# Tuning an antibody against a GntR-type helix-turn-helix domain

The target is an HTH GntR-type domain-containing protein from Bacillales, and the sequence used may be just one domain of it. The binder is an antibody Fv, numbered sequentially along each chain.

Target: MAWEPNRASKKPLYKQITEYVENNIANGAFPPEKQLPSERALAKELKVNRSTVVAAYDELQAVGLIQRI

Starting antibody: VH: QVQLVQSGAEVKKPGSSVKVSCKASGGTFSSYGISWVRQAPGQGLEWMGGIITKSGNTNYAQKFQGRVTITADESTSTAYMELSSLRSEDTAVYYCARPRSDSGKWVVFSYGSLEIWGQGTTVTVSS VL: QSALTQPASVSASPGQSITISCTGTSSDVRNLEYVSWYQQHPGKAPKLLIFDVSKRPSGVSHRFSGSKSGNTASLTISGLQAEDEADYYCASYASNNRLVFGTGTKVTVL

In silico complex, binder last:
């Protein structure tokens, strides 16, 4: 991904990741079936704890925007 | 083994409604979407709509908007498709289907790449 | 009108290769970024042959291959066999992430 979270923001990092993915799905930049990075790979890329990405992906799955297949 | 088992054949009069069920077994019901696809005699496949079973969010093909209602009941692992104001051209086989699964990959949700199909439900609309 | 157009029929002799085209318009489909292909024998539910343009599910013969160029996806069946006689459908996504099937192609093995 060519995006990174804003660490100066008061918004939690996992919420920033959730919103980034939501916005790109909504505007069509992330089409159906597009593969997302693994939790480990994204955590490494964004330099965040893996648990932060797990929380973001769990939230996105709970609302039905992404799925593990 | 993941299976989708549909309710039996229906004969309906014009103007009535039909509700077809699709029961999932052998897998996690709430992890993916369920699509409904119909096929009139001698015709091609036509996507009617789908539901994200976890959230209950639906998406309907424009042709069926206003006449189709798709629901899901997690407690029974069953999805439903109800089609109202039936006409003779609604005579078709109605399939439920769900997307393929693969271990460990995250993807943007989709209704497609349909790997698991129900056996089909024949609905005949005649006077 | 389907946004994905296929030839109505294609035929060839056993052992030959055939290619089935699936053509979309940019206004109705998302550049065919994700394409799936289905085989359907008479009286049976469709079977997934190809997903993500060119990938095969487990258990699908390597005789089936998929590709795309521009707004046209292609399914190729090499080494045609009698059991390949069936209807074939492509599918992709239109606006609002709605799924669209192609018009269908009947394959006849001569």
């Amino acid at each position: 991904m060519a995006w990174e979270p804003n660490r100066a923001s008061k918004k939690p990092l996992y919420k920033q990741i959730t919103e980034y993915v939501e916005n790109n799905i909504a505007n069509g930049a992330f089409p159906p079936e597009k593969q997302l990075p693994s939790e480990r790979a994204l955590a490494k890329e964004l330099k965040v704890n893996r648990s932060t990405v797990v929380a973001a992906y769990d939230e996105l799955q709970a609302v039905g925007l992404i799925q593990r297949i | 083994q993941v299976q989708l088992v549909q309710s039996g054949a229906e004969v309906k009069k014009p103007g009535s409604s039909v509700k077809v069920s699709c029961k999932a077994s052998g897998g996690t019901f709430s992890s993916y979407g369920i699509s409904w696809v119909r096929q009139a005699p001698g015709q091609g496949l036509e996507w009617m709509g789908g539901i994200i079973t976890k959230s209950g969010n639906t998406n309907y093909a424009q042709k069926f908007q206003g006449r189709v209602t798709i629901t899901a009941d997690e407690s029974t692992s069953t999805a439903y498709m109800e089609l109202s104001s039936l006409r003779s051209e609604d005579t078709a086989v109605y399939y439920c289907a769900r997307p393929r699964s693969d271990s460990g990959k995250w993807v943007v949700f989709s209704y497609g790449s349909l790997e698991i199909w129900g056996q089909g439900t024949t609905v005949t609309v005649s006077s | 009108q389907s946004a994905l157009t296929q030839p109505a029929s294609v035929s060839a002799s056993p052992g030959q290769s055939i290619t089935i085209s699936c053509t979309g318009t940019s206004s109705d489909v998302r550049n065919l970024e994700y394409v799936s292909w289905y085989q359907q024998h008479p009286g049976k539910a469709p079977k997934l042959l190809i997903f993500d343009v060119s990938k095969r599910p487990s258990g699908v013969s390597h005789r089936f291959s998929g590709s795309k160029s521009g707004n046209t996806a292609s399914l190729t069946i090499s080494g045609l066999q009698a059991e390949d006689e069936a209807d074939y459908y492509c599918a992709s996504y239109a606006s609002n992430n709605r799924l669209v099937f192609g018009t269908g192609t009947k394959v006849t093995v001569l």

All structures here, and all effects of changing the sequence, come from computation rather than measurement.

The site on the target combines a loop from Phe30 to Pro37, parts of the neighboring helices, and the stretch from Gly64 into the terminal strand, Ile66 to Ile69. Heavy-chain CDR-H3 hydrogen-bonds to the backbone of both loop and strand, while the light chain meets the loop around target Pro32 and Glu33. Each design is made from, and compared with, the best one so far, called the parent.

## 1. Light-chain R30W

The prediction for light-chain R30W is greatly impaired binding. In the parent, this CDR-L1 arginine rests against target Pro32. With tryptophan, no reliable complex emerges. An aromatic ring can stack well on proline, but a rigid indole may not fit where the flexible, charged arginine does.

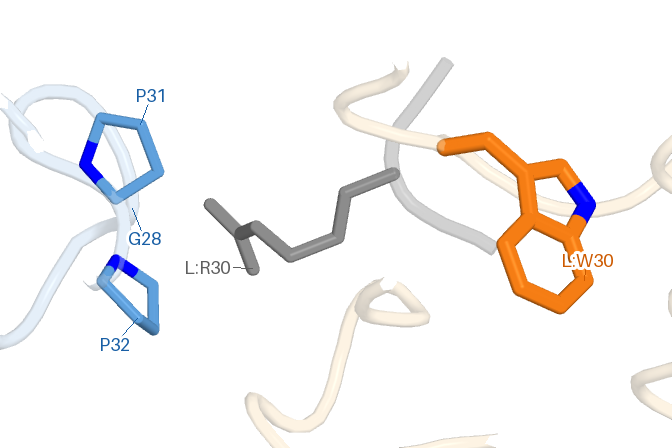
Light-chain R30W near target Gly28, Pro31 and Pro32, with the old side chain gray, the new one orange and target residues blue. Throughout, dashed lines are the polar contacts of just the one model drawn; a bond that most other predictions lack is treated as absent in the text.

## 2. Heavy-chain S31H + light-chain E33Y

All told, heavy-chain S31H + light-chain E33Y is predicted to bind more weakly. In CDR-H1, Ser31 only grazes target Gln67, whereas histidine hydrogen-bonds to the Gln61 backbone and lies against Gln61 and Ala62. In CDR-L1, tyrosine turns a faint touch on target Pro31 into packing. These added contacts do not explain the decline.

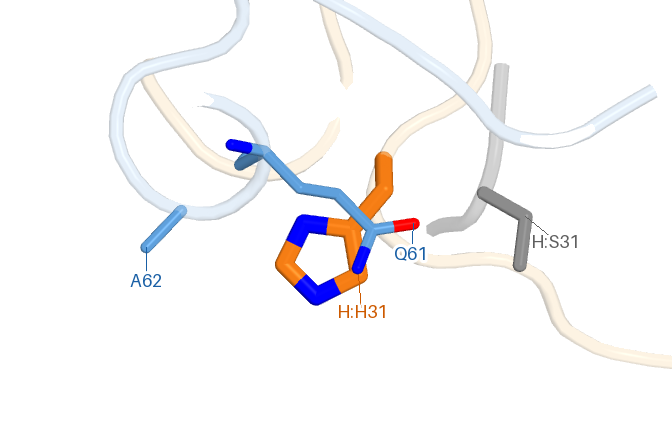
Heavy-chain S31H with target Gln61 and Ala62.

## 3. Heavy-chain R100Y + W106L + V107N

The modelled binding of heavy-chain R100Y + W106L + V107N falls far below the parent's, with no dependable pose. All three sit in CDR-H3. Arg100 hardly reaches the target, but Trp106 packs against target Tyr57, Gln61 and Ile66 through Arg68, and Val107 lies between the target's loop and strand. Leucine offers less surface and asparagine is polar, so lost packing is plausible, though no replacement is tested alone.

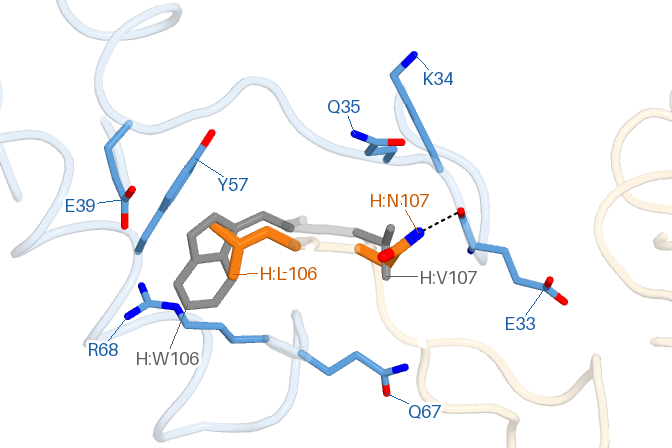
Heavy-chain W106L + V107N among target Glu33, Lys34, Gln35, Tyr57, Gln67 and Arg68.

## 4. Heavy-chain S103N + K105R + light-chain Y34R

According to the prediction, heavy-chain S103N + K105R + light-chain Y34R increases binding, and it becomes the parent. In CDR-H3, Arg105 keeps lysine's backbone hydrogen bond to target Ile69, while Asn103 loses the one serine makes. In CDR-L1, Tyr34 covers target Pro32 through Lys34 and bonds to the Glu33 backbone; arginine bonds to the Pro32 backbone and packs only on Glu33.

Elsewhere, heavy-chain Tyr32 and Asp102 gain packing on target Ile69, and Phe109 on Ile66. A closer fit along the strand may account for the gain, but this design alone cannot say which replacement matters.

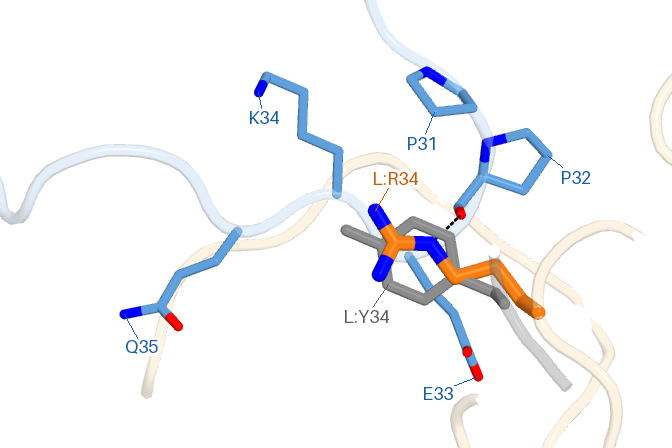
Light-chain Y34R beside target Pro31 through Gln35.

## 5. Heavy-chain S31Q + R105W + light-chain Y93K

Heavy-chain S31Q + R105W + light-chain Y93K is predicted to be highly unfavorable, and its pose is too uncertain to read. In the parent, heavy-chain Ser31 skims the target strand and Arg105 bonds to it through the backbone. Light-chain Tyr93, in CDR-L3, packs on target Pro32 and Glu33 and hydrogen-bonds to Glu33. Lysine could pair with that acid but lacks the ring, which is one possible cause among three.

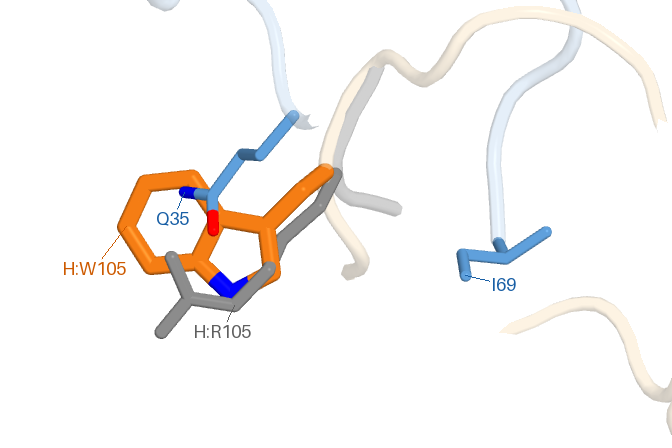
Heavy-chain R105W near target Gln35 and Ile69.

## 6. Heavy-chain D102L

Against the target, heavy-chain D102L is expected to perform worse than the parent. Both aspartate and leucine at this CDR-H3 position pack on target Ile69 and hydrogen-bond to its backbone, so the contacts give no explanation. Aspartate may help shape the binder's loop in a way leucine cannot.

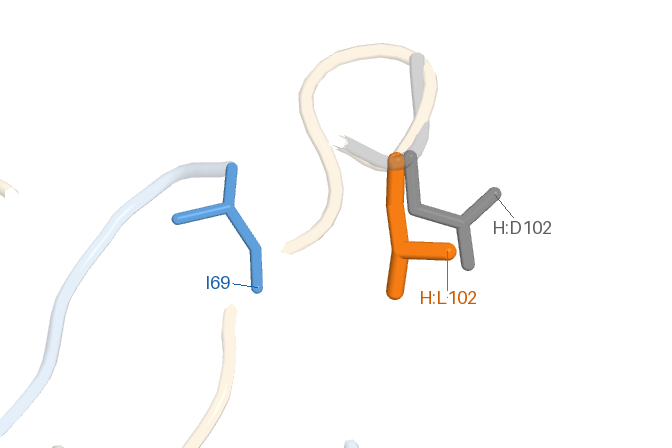
Heavy-chain D102L next to target Ile69.

## 7. Heavy-chain R100L + G104A

Computed binding for heavy-chain R100L + G104A is severely impaired, and no trustworthy complex forms. Arg100 is marginal to the interface, but the backbone of Gly104 hydrogen-bonds to target Arg68 and Ile69. Glycine allows backbone angles that alanine resists, so the CDR-H3 turn may be strained. Losing the arginine could matter as well.

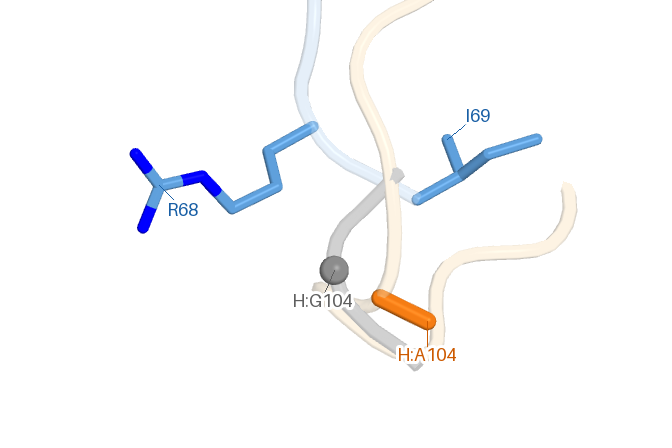
Heavy-chain G104A with target Arg68 and Ile69.

## 8. Heavy-chain G112L

Overall, heavy-chain G112L is predicted to bind much more weakly. This CDR-H3 glycine just brushes target Glu33, and leucine packs against it. Light-chain Tyr93 then loses both its hydrogen bond and its packing with Glu33. Heavy-chain Tyr32 also leaves target Ile69, although Trp106 gains Glu39. The likely reading is that a greasy side chain crowds the acid and displaces a better partner.

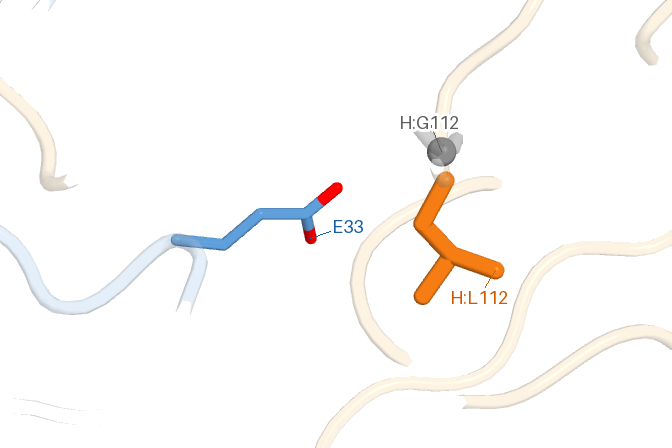
Heavy-chain G112L beside target Glu33.

## 9. Heavy-chain R100L + N103S

In modelled binding, heavy-chain R100L + N103S underperforms the parent by a wide margin. Both CDR-H3 positions make only glancing contact with target Ile69, before and after, and heavy-chain Val107 even gains packing on target Gln35. The contacts leave the drop unexplained. Arg100 has now changed in three designs with large losses, so it may support the loop, but it never changes alone.

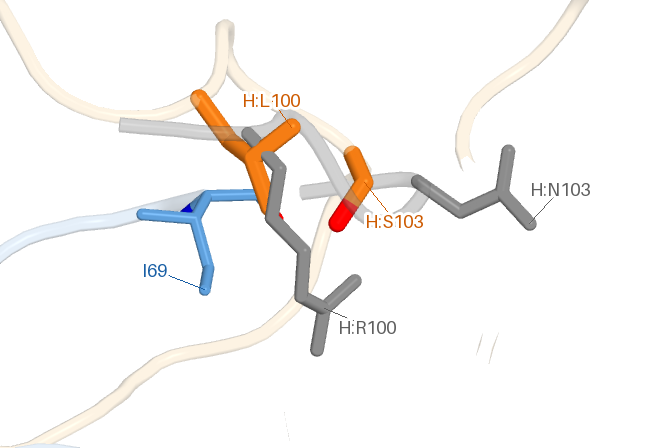
Heavy-chain R100L + N103S near target Ile69.

## 10. Heavy-chain N103H + light-chain N97I

By the prediction, heavy-chain N103H + light-chain N97I decreases binding. Old and new residues alike scarcely reach the target, at Ile69 for heavy-chain 103 and at Pro32 for light-chain 97 in CDR-L3. However, heavy-chain Asp102 and Gly104 lose hydrogen bonds to target Ile69 and Arg68, respectively, and Ser110 loses its packing on Pro32. Histidine may distort the turn between its two neighbors, though the isoleucine cannot be excluded.

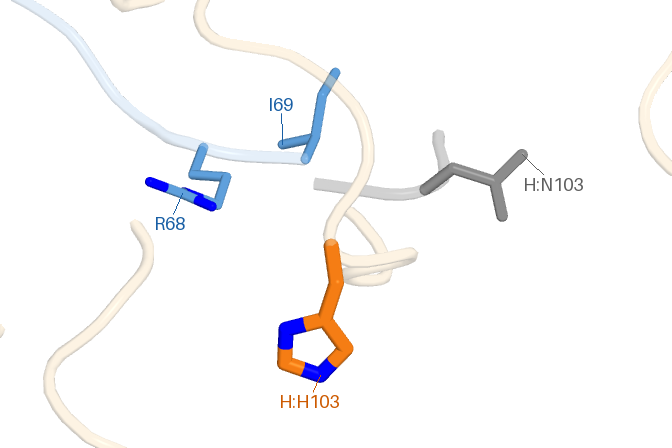
Heavy-chain N103H with target Arg68 and Ile69.

## 11. Heavy-chain P99H + S101W + V108Y

Heavy-chain P99H + S101W + V108Y is strongly unfavorable for predicted binding and yields no credible pose. Within CDR-H3, Pro99 and Ser101 lie at the fringe of the target strand. Val108 nestles among target Ile25, Phe30, Pro31, Pro32 and Lys34, with backbone bonds to Glu33 and Lys34. Tyrosine may overfill this largely nonpolar pocket, and the other two replacements could reshape the binder's loop.

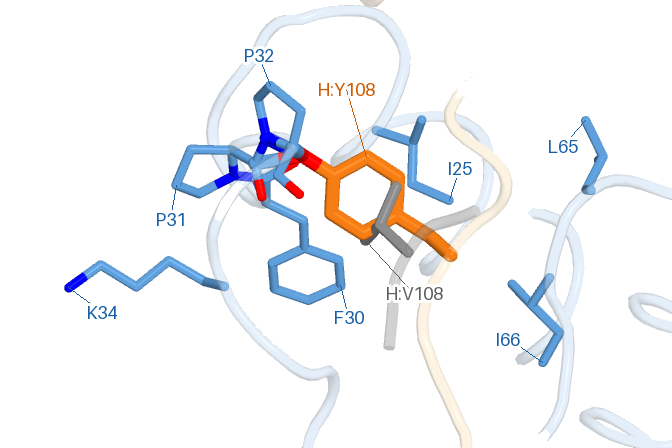
Heavy-chain V108Y among target Ile25, Phe30, Pro31, Pro32, Lys34, Leu65 and Ile66.

## 12. Heavy-chain R105K + light-chain R34Y

The heavy-chain R105K + light-chain R34Y form is expected to bind better than the parent, and takes its place. Heavy-chain Lys105 retains the backbone bond to target Ile69. Light-chain Tyr34 still packs on target Glu33, and trades arginine's bond to the Pro32 backbone for one to Glu33.

Both replacements restore starting residues, leaving heavy-chain S103N as the only difference from the start. That isolates Asn103 as beneficial in the predictions. Given its minimal contact in design 4, it may act by shaping the CDR-H3 turn.

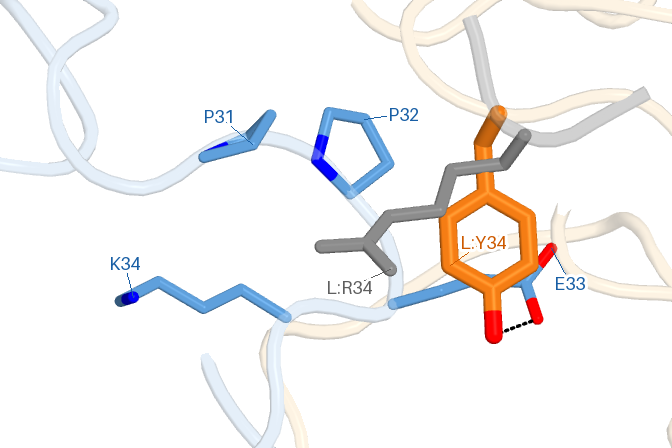
Light-chain R34Y beside target Pro31 through Lys34.

## 13. Heavy-chain I52L + F109Y + S110D

For heavy-chain I52L + F109Y + S110D, the computation gives sharply impaired binding and no convincing complex. In the parent, Ile52 of CDR-H2 rests on target Gly64. In CDR-H3, Phe109 lies along target Leu65 through Gln67, and Ser110 against Pro32 and Glu33. Aspartate could repel Glu33, and tyrosine adds bulk beside the strand, but the three effects cannot be separated.

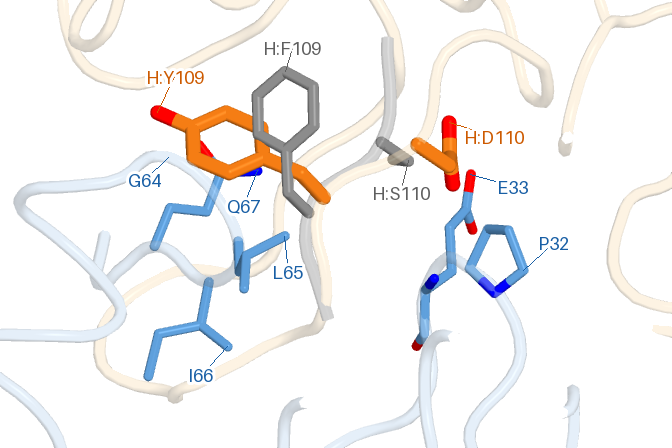
Heavy-chain F109Y + S110D with target Pro32, Glu33 and Gly64 through Gln67.

## 14. Heavy-chain Y32I + G33R

Taken together, heavy-chain Y32I + G33R is predicted to bind far more weakly, again without a reliable pose. In CDR-H1, Tyr32 packs on target Ile69 and Gly33 is just within reach of Gln67. Isoleucine may fail to reproduce the ring's contact, and arginine may find no room where glycine sits.

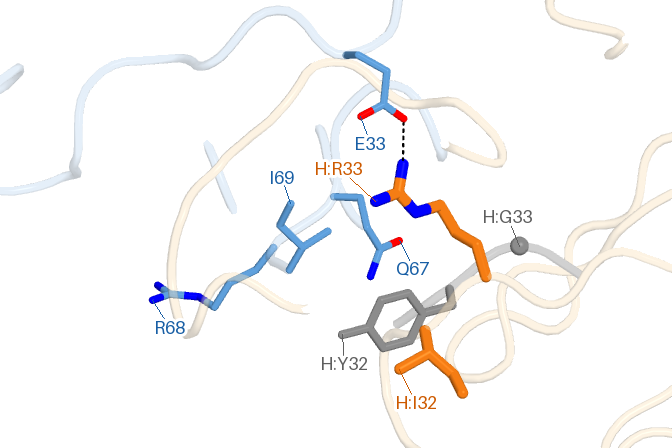
Heavy-chain Y32I + G33R near target Glu33, Gln67, Arg68 and Ile69.

## 15. Heavy-chain K105Y + V107Q

The computed binding of heavy-chain K105Y + V107Q trails the parent's badly. Both CDR-H3 positions keep their backbone bonds to the target strand. Tyr105 adds packing on target Gln35, but Gln107 loses valine's packing on Lys34 and Gln35. Light-chain Tyr34 gains target Pro31, while heavy-chain Asp102 loses its bond to Ile69. Compact, branched valine may suit position 107 better than a polar amide, consistent with design 3, although neither design isolates it.

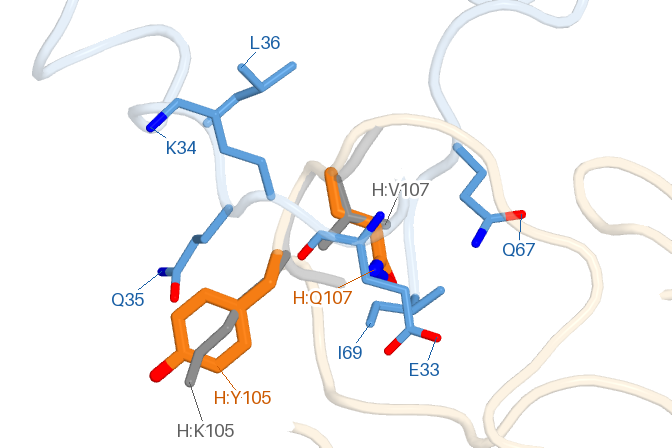
Heavy-chain K105Y + V107Q among target Glu33 through Leu36, Gln67 and Ile69.

## 16. Heavy-chain F109S

According to the modelling, heavy-chain F109S increases binding, and it is carried forward. In CDR-H3, Phe109 packs on target Leu65, Ile66 and Gln67. Serine keeps the packing and backbone bond with Leu65, and adds hydrogen bonds to the backbone of Gly64, Leu65 and Ile66, and to Gln67. Its small hydroxyl apparently reaches polar groups that a phenyl ring can only cover.

Heavy-chain Ile52 loses target Gly64, but Lys54 gains packing on Gln61 and Asn103 gains a backbone bond to Ile69. Light-chain Tyr34 also picks up target Pro31.

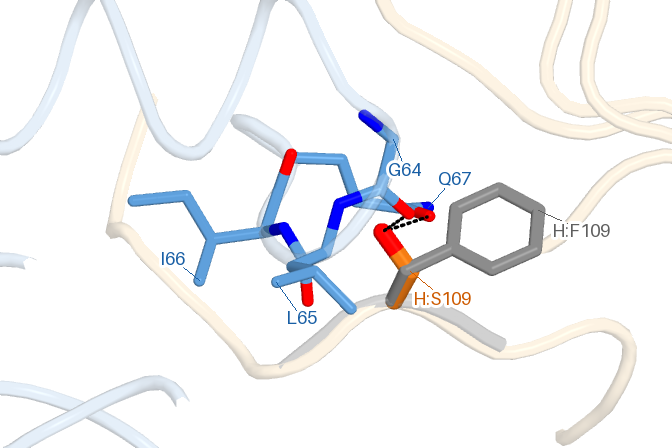
Heavy-chain F109S alongside target Gly64 through Gln67.

## The resulting antibody

Design 16 is the best overall. It differs from the start only by heavy-chain S103N + F109S, yet is predicted to bind far better, with a confidently modelled interface.

Final antibody: VH: QVQLVQSGAEVKKPGSSVKVSCKASGGTFSSYGISWVRQAPGQGLEWMGGIITKSGNTNYAQKFQGRVTITADESTSTAYMELSSLRSEDTAVYYCARPRSDNGKWVVSSYGSLEIWGQGTTVTVSS VL: QSALTQPASVSASPGQSITISCTGTSSDVRNLEYVSWYQQHPGKAPKLLIFDVSKRPSGVSHRFSGSKSGNTASLTISGLQAEDEADYYCASYASNNRLVFGTGTKVTVL

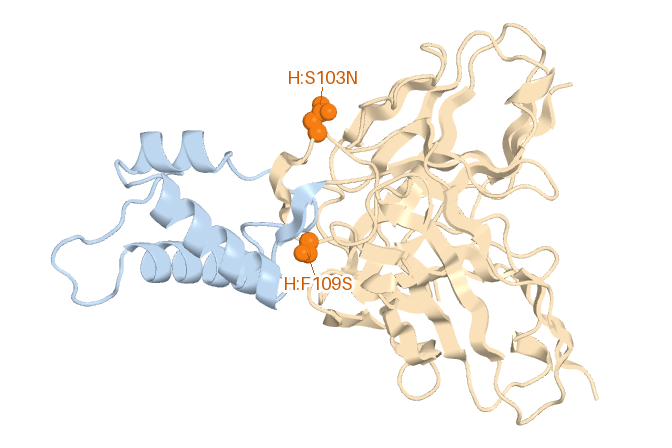
The whole final complex, with the target pale blue, the binder pale orange and side chains that differ from the start as orange spheres.

## What this target wants

The predictions favor a CDR-H3 that pairs its backbone with the target's loop and terminal strand. Heavy-chain Asp102 through Lys105 hold target Ile69, with aspartate preferred over leucine at 102 and asparagine over serine at 103. Heavy-chain Trp106 supplies a broad aromatic face, and Val107 and Val108 supply compact nonpolar packing, although these three are only ever replaced in combinations. At heavy-chain 109, small, polar serine is preferred to phenylalanine.

Around target Pro32 and Glu33, the favored arrangement uses light-chain Tyr34 and Tyr93 with small heavy-chain residues at 110, 112 and 113. The clearest things to avoid are leucine at heavy-chain 112 and tryptophan at light-chain 30. More tentatively, the predictions favor leaving heavy-chain Tyr32, Gly33, Arg100 and Gly104 alone. Extra bulk that adds a contact is no sure gain here, especially if it disturbs the existing hydrogen bonds.